The target is a cupin domain-containing protein from Campylobacter.

Target sequence: MEVGVKEYQKGDYEQKHHHKITTEITLIVRGRVKMNGVEYQKGDIIVIEPNEASDFEALEDTISVVVKMPCVLDDKYLGEAK

Starting nanobody, numbered sequentially: EVQLVESGGGLVQPGGSLRLSCAASGYDVSKYTTGWYRQAPGKGREFVAAIHTDGSTRYADSVKGRFTISRDNSKNTVYLQMNSLRAEDTAVYYCAAIDDGSFNDKYWGQGTQVTVSS

Computed backbone of the complex, before any changes:
């Protein structure tokens, strides 16, 4: 399991990507974001399962905690899963 | 060992133009997203423009149609062409390399001052 903290400025965007093995859990600690067209705010938890694609746009200055289970090196792929 | 050096800032009249450069070393600009950010006195850093690895670009609404980000891979350099400058564009401009694979995903330059004054 891997846990990290990410800091974003308003307007930052992560292109759509997916994982093949890892479940990615994102907690919004501060700010507002849009993921896959849906807005989230402080206290929200977003779960992205393997082969599920997601993007990320910071609508405000944002802090998130990201949990990856299991921790797998080089398991991030741009775009939709095929 | 990632280093970013901004240049090209200065004093310019409203309506004028400036071209900022972000010279990179320690990484290949074609393999990272590079962004321009700015910080006016008393404010936080705000997003201005980005160029992604696939060449796609993104702009803040306040600069669309006036600013253009570009990349020259042979010089390992990213540019910000700023046209039709306004007083509200006055800020320190920073470039950042964005490592999409890590939780500490920005490497910052030291900044270059842009002042738009009549």
């Amino acid at each position: 399991m891997e846990v990290g903290v990410k800091e974003y400025q308003k307007g930052d965007y992560e292109q759509k990507h997916h994982h093949k093995i890892t479940t990615e859990i994102t907690l919004i600690v501060r700010g507002r974001v849009k993921m896959n067209g849906v807005e989230y705010q402080k206290g929200d938890i977003i779960v992205i399962e393997p082969n599920e694609a997601s993007d990320f746009e910071a609508l405000e200055d944002t802090i998130s905690v990201v949990v990856k289970m299991p921790c797998v090196l080089d398991d991030k792929y741009l775009g939709e899963a095929k | 060992e990632v280093q970013l050096v901004e240049s090209g800032g200065g004093l310019v009249q409203p309506g004028g133009s400036l071209r900022l450069s972000c010279a990179a070393s320690g990484y290949d600009v074609s393999k990272y997203t590079t962004g321009w950010y700015r910080q006016a006195p008393g404010k936080g850093r705000e997003f201005v423009a980005a160029i992604h690895t696939d060449g796609s670009t993104r702009y803040a609404d306040s600069v669309k149609g006036r600013f253009t980000i570009s990349r020259d891979n042979s010089k390992n350099t990213v540019y910000l062409q700023m046209n039709s400058l306004r007083a509200e564009d006055t800020a320190v401009y920073y470039c950042a390399a964005i490592d999409d694979g890590s939780f500490n995903d920005k490497y910052w330059g030291q900044g270059t001052q842009v002042t738009v004054s009549s």

All structures and binding effects described here are computed estimates that only experiments could confirm.

## Variant 1: K106R

K106R, in the binder's CDR3, ranked worse than the starting design, which stayed the reference (the best design so far). The lysine had hydrogen-bonded to target Q9 and formed a salt bridge with target D12. Arginine keeps the charge, but the variant could not be placed reliably, leaving the cause unclear.

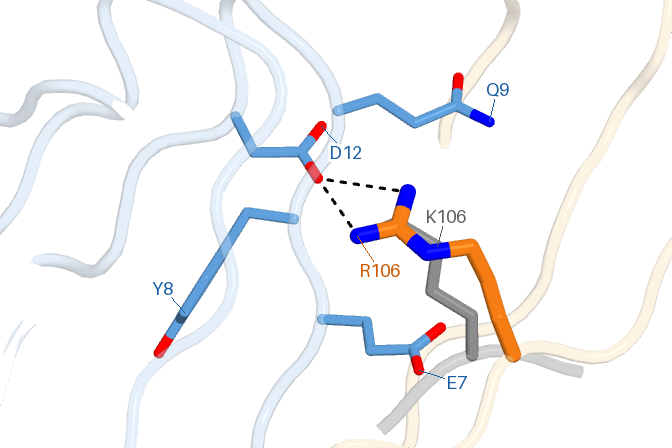
K106R near target E7, Y8, Q9 and D12, with the old side chain gray, the new one orange and target residues blue. Dashes in these pictures mark polar contacts in a single prediction; the text counts only contacts that most of the models share.

## Variant 2: H52M/K106Q

With H52M in CDR2 and K106Q in CDR3, predicted binding was greatly reduced. H52 had rested against target Q15, and glutamine cannot replace the lysine's salt bridge to target D12. No dependable pose emerged, and neither mutation can be blamed individually.

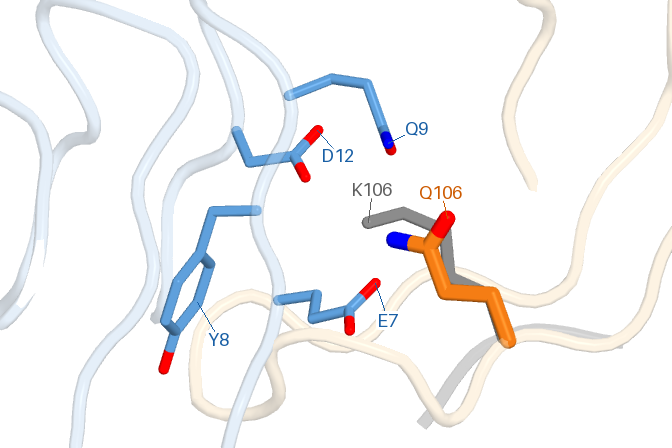
K106Q near target Q9 and D12, with the variant overlaid on the earlier pose.

## Variant 3: S102P

S102P, in CDR3, was favored by the calculation and became the reference. Serine had only grazed target K6, whereas proline packed against target E2 and made a backbone-to-backbone hydrogen bond with target V5. Proline restricts the backbone, so it may have held the loop in a shape suited to this strand.

Binder F103 now lay against target V5, N104 against target K6, and S56 hydrogen-bonded to target Q15. Binder D100 lost its backbone hydrogen bond to target K76.

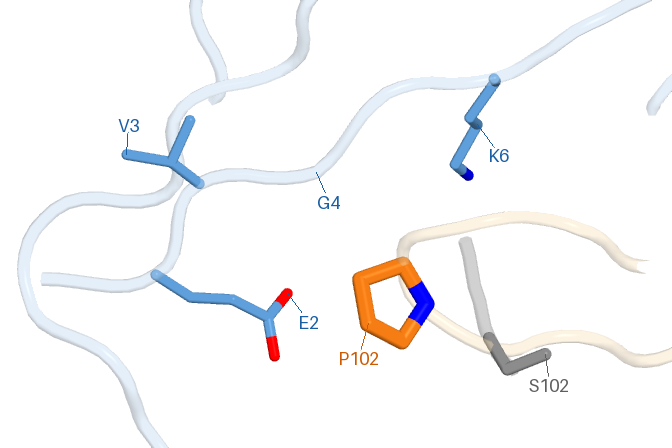
S102P beside target E2, V3, G4 and K6.

## Variant 4: K106R

Retried in the P102 background, K106R ranked worse. Arginine kept the salt bridge with target D12 but traded the hydrogen bond to Q9 for one to the E7 backbone. Binder framework residue Y37 also stopped packing on D12, suggesting that the bulkier group disturbed this site.

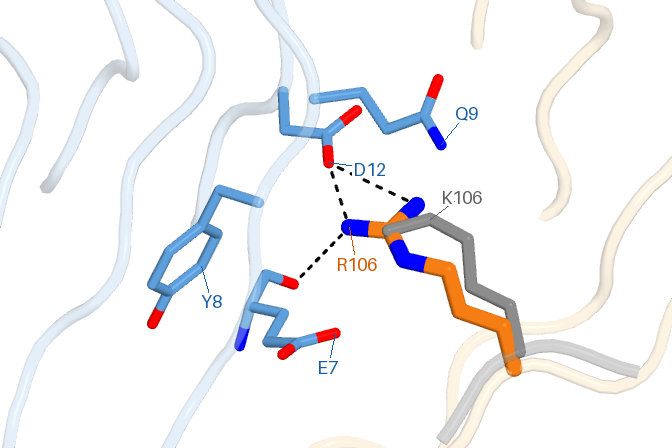
K106R among target E7, Y8, Q9 and D12.

## Variant 5: P102L

The modelled interface deteriorated with P102L. Leucine kept the backbone bond to target V5 and touched more of the target, reaching V3, G4 and K68 as well as E2. This suggests that proline's rigidity mattered more than extra surface contact.

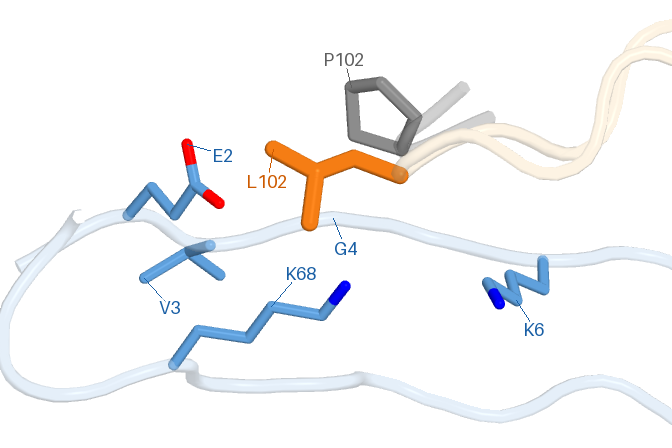
P102L with target E2, V3, G4, K6 and K68.

## Variant 6: D54N

D54N, in CDR2, left predicted binding essentially unchanged and was not kept. Asparagine gave up the aspartate's hydrogen bond to target Q15, and binder S56 and K106 lost theirs to target Q15 and Q9. Possibly in compensation, binder T53 bonded to Q15 and H52 packed on target Y13.

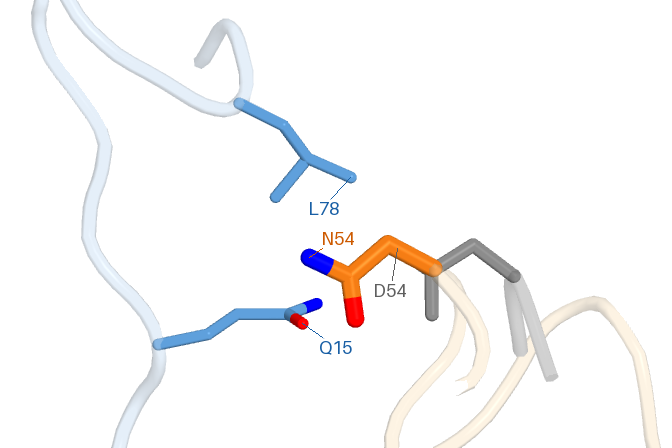
D54N near target Q15 and L78.

## Variant 7: S56Y

S56Y, also in CDR2, ranked level with the reference and was set aside. The serine's hydrogen bond to target Q15 gave way to tyrosine packing on target Y13, which binder H52 now touched too. The polar and aromatic contacts appeared to be an even trade.

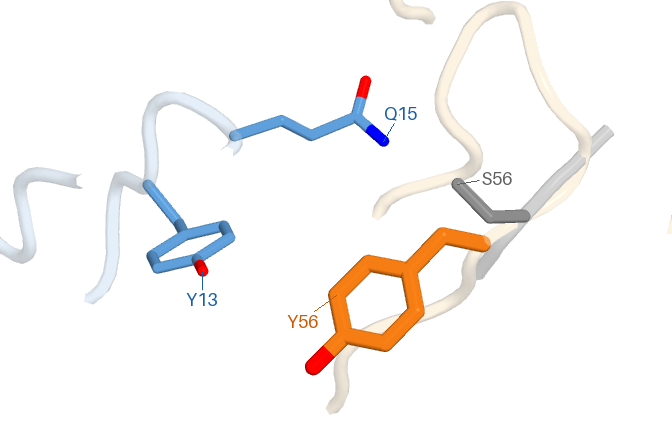
S56Y beside target Y13 and Q15.

## Variant 8: H52Y/F103V

The pair H52Y/F103V made little difference to the ranking, so the reference stood. Y52 retained the packing on target Q15 and added a hydrogen bond to the target Y13 backbone, while the smaller V103 scarcely reached target V5. Binder G101 gained a backbone bond to target K6, but binder D100 came near the similarly charged target E14. Gains and losses may have cancelled.

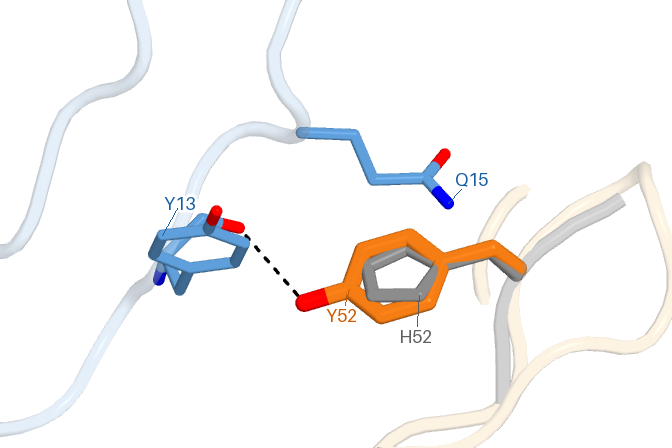
H52Y beside target Y13 and Q15.

## Variant 9: D100N

D100N, in CDR3, was disfavored. The aspartate had formed a salt bridge with target K76, whereas neutral asparagine only brushed target K6, E14 and K76. Binder Y37 and P102 also lost their packing on target D12 and E2. With size nearly constant, the missing charge was the likely cause.

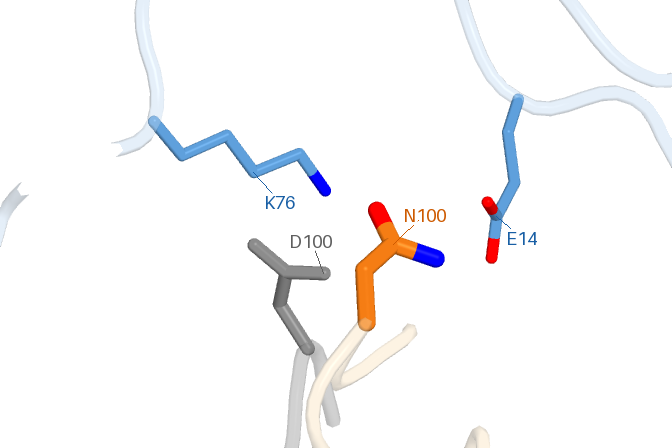
D100N near target E14 and K76.

## Variant 10: F103L

Predicted binding was reduced by F103L. Leucine still packed on target V5, as phenylalanine had, so the contacts alone did not explain the drop. A flat ring may simply cover this spot better than a branched chain.

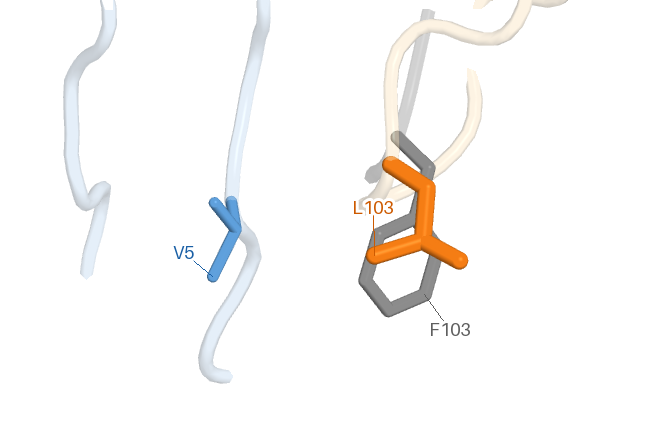
F103L next to target V5.

## Variant 11: K106H

K106H ranked far worse and gave no reliable binding pose. Histidine is shorter than lysine and mostly uncharged at neutral pH, so it probably could not sustain the links to target Q9 and D12.

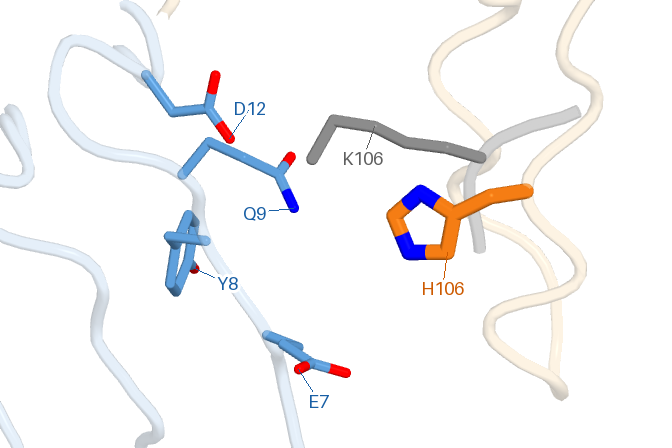
K106H near target Q9 and D12, with the variant overlaid on the earlier pose.

## Variant 12: F103V

On its own, F103V was disfavored by the calculation. Valine all but lost contact with target V5, and a new backbone bond from binder G101 to target K6 did not make up for it. Since H52Y/F103V had been neutral, the tyrosine at 52 probably offset this loss.

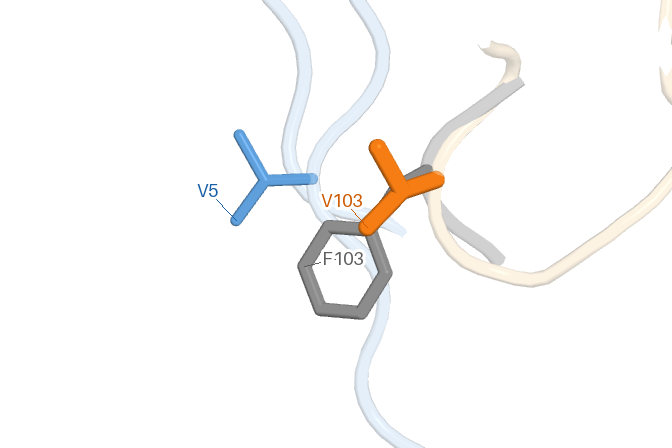
F103V next to target V5.

## Variant 13: N104G

With N104G in CDR3, the modelled interface deteriorated sharply. Asparagine had packed on target K6 and hydrogen-bonded to the target E7 backbone, while glycine hardly touched K6. Binder P102 and F103 also lost their hold on target V5, suggesting that the flexible glycine loosened this whole stretch of loop.

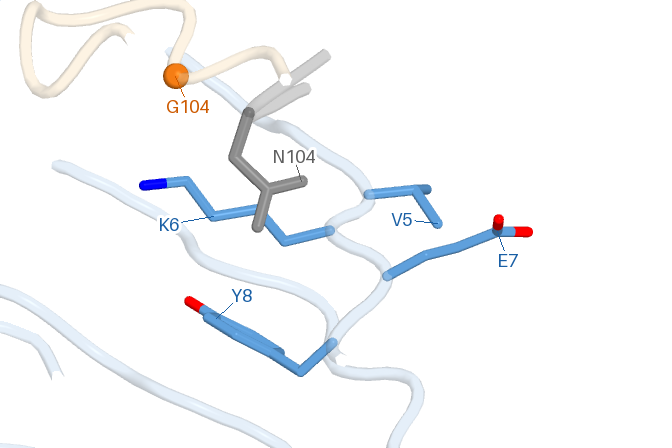
N104G along target V5, K6, E7 and Y8.

## Variant 14: R58W/G101A

Combining R58W in CDR2 with G101A in CDR3 greatly reduced predicted binding, and no trustworthy pose was found. R58 had packed on target Y13 and formed a salt bridge with target E57, which tryptophan cannot do. G101 had only skimmed target K6, but alanine could have strained the loop. Either mutation may have been responsible.

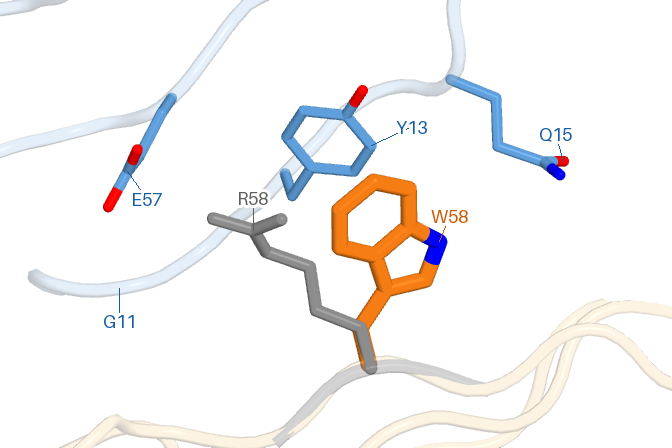
R58W near target G11, Y13, Q15 and E57, with the variant overlaid on the earlier pose.

## Variant 15: D54Q

D54Q was neither favored nor disfavored, and was not carried forward. Glutamine lost the hydrogen bond to target Q15 and found no lasting partner, while binder K106 and W108 gained packing on target Q9. As with D54N, the aspartate's bond seemed dispensable.

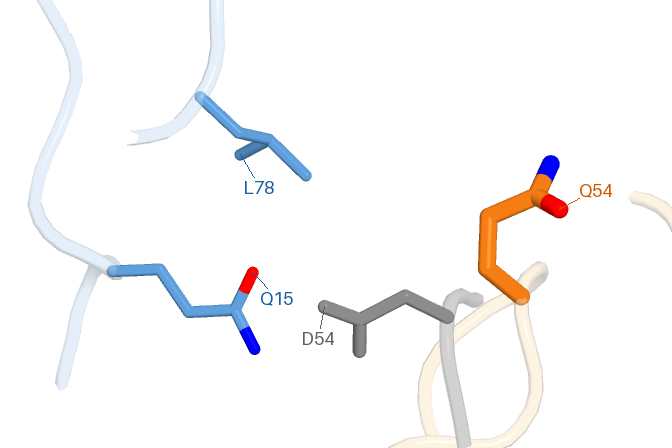
D54Q near target Q15 and L78.

## Variant 16: F103Y

F103Y ranked worse. The ring still lay on target V5, but binder P102 lost its packing on target E2 and S56 its bond to target Q15, despite gains at binder R58 and W108. The added hydroxyl may have suited this nonpolar contact poorly or shifted the loop.

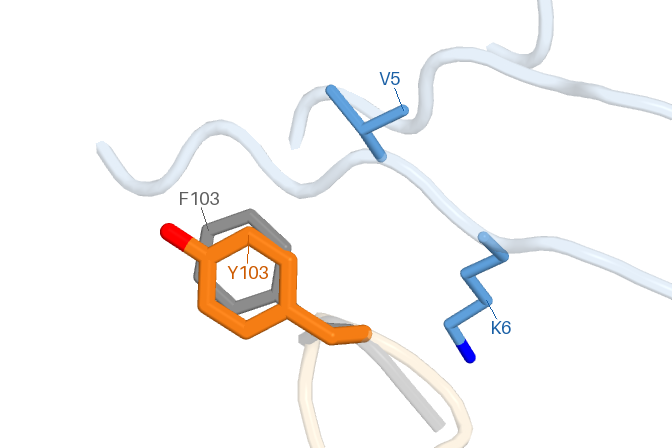
F103Y beside target V5 and K6.

## Variant 17: I98R

I98R, in CDR3, improved predicted binding and joined S102P in the reference. Isoleucine had made no consistent contact with the target. Arginine formed salt bridges with target D12 and E14 and hydrogen-bonded to the Y13 backbone.

A long, positive side chain plausibly suited this acidic stretch. Its benefit apparently outweighed binder D100 approaching the negative E14 and binder Y37 losing its packing on D12.

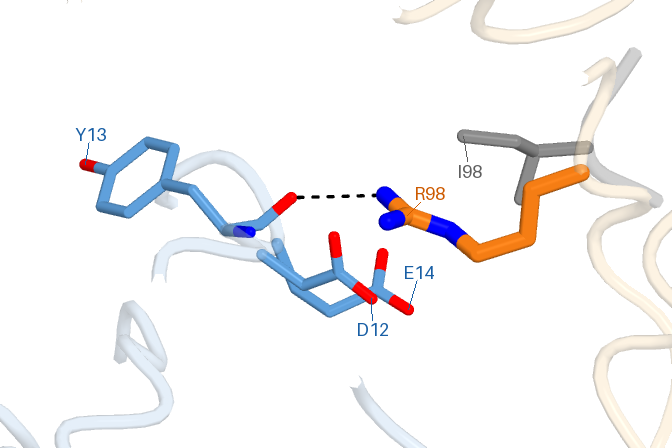
I98R beside target D12, Y13 and E14.

## Variant 18: K106R

With R98 present, K106R left predicted binding about the same, and lysine was retained. Arginine again kept the salt bridge with target D12 and exchanged target Q9 for the E7 backbone. The earlier penalty may have vanished because binder Y37 had already lost its packing on D12.

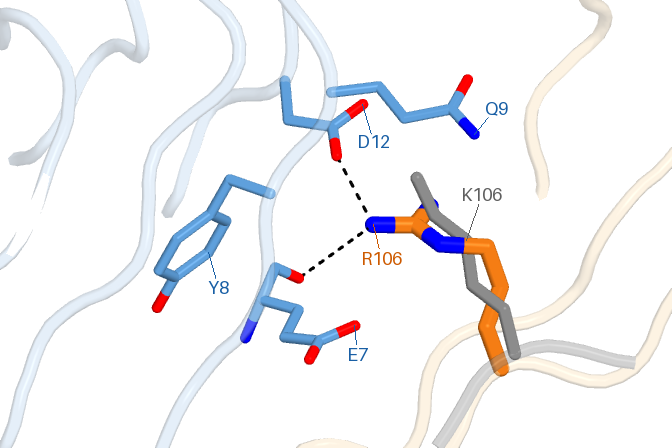
K106R with target E7, Y8, Q9 and D12.

## Variant 19: H52F/S56T

The modelled interface improved with the CDR2 pair H52F/S56T, which became the reference. Phenylalanine packed on target Y13 as well as Q15, threonine preserved the serine's hydrogen bond to Q15, and binder Y37 regained its packing on target D12. Aromatic contact with Y13 is a plausible explanation, but neither mutation was tested alone.

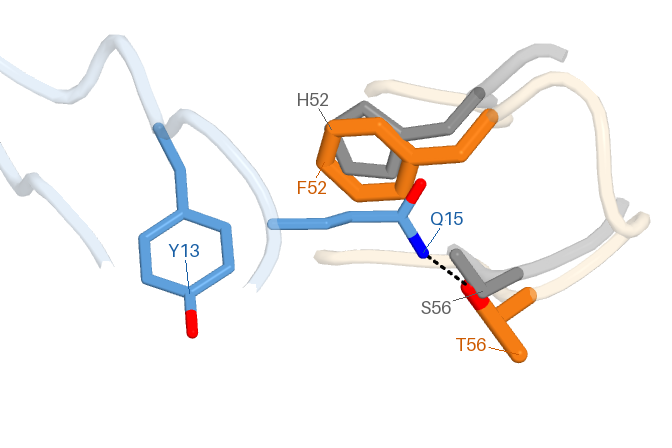
H52F and S56T beside target Y13 and Q15.

## The final design and what the predictions favor

The best design carried H52F/S56T/I98R/S102P. It ranked far better than the start, with moderate confidence in its predicted interface.

Final sequence: EVQLVESGGGLVQPGGSLRLSCAASGYDVSKYTTGWYRQAPGKGREFVAAIFTDGTTRYADSVKGRFTISRDNSKNTVYLQMNSLRAEDTAVYYCAARDDGPFNDKYWGQGTQVTVSS

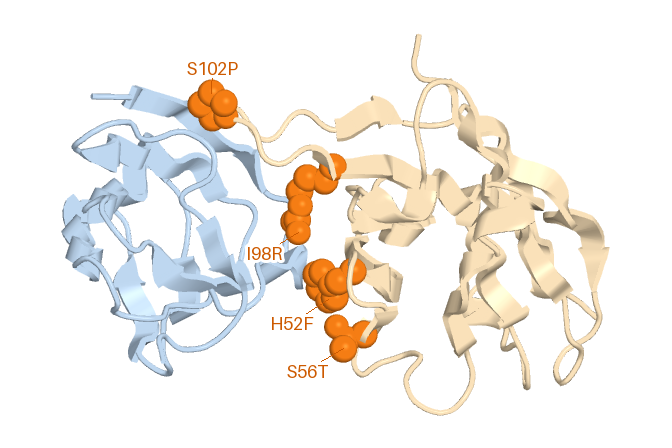
The final complex, with the target pale blue, the binder pale orange and side chains that differ from the start as orange spheres.

Along the target strand from E2 to E7, the predictions favor a well-defined CDR3: rigid proline at 102, phenylalanine at 103 against V5, and asparagine at 104 bonding to the E7 backbone. They disfavor leucine at 102, leucine, valine or tyrosine at 103, and glycine at 104.

Elsewhere they favor complementary charges. Binder K106 paired with target D12, D100 with target K76, and R58 with target E57, although R58 was never mutated alone. Arginine was favored at 98 beside the acidic D12 and E14, though in the final model only its bond to the Y13 backbone persisted. Removing the charge at 100 or 106 is best avoided, and arginine at 106 was at best neutral.

Around target Y13 and Q15, the calculations lean toward an aromatic residue at 52, accompanied by threonine at 56, while position 54 tolerated either amide. Framework residues Y37, F47 and W108, all untested, completed the modelled interface against target Q9, G11 and D12.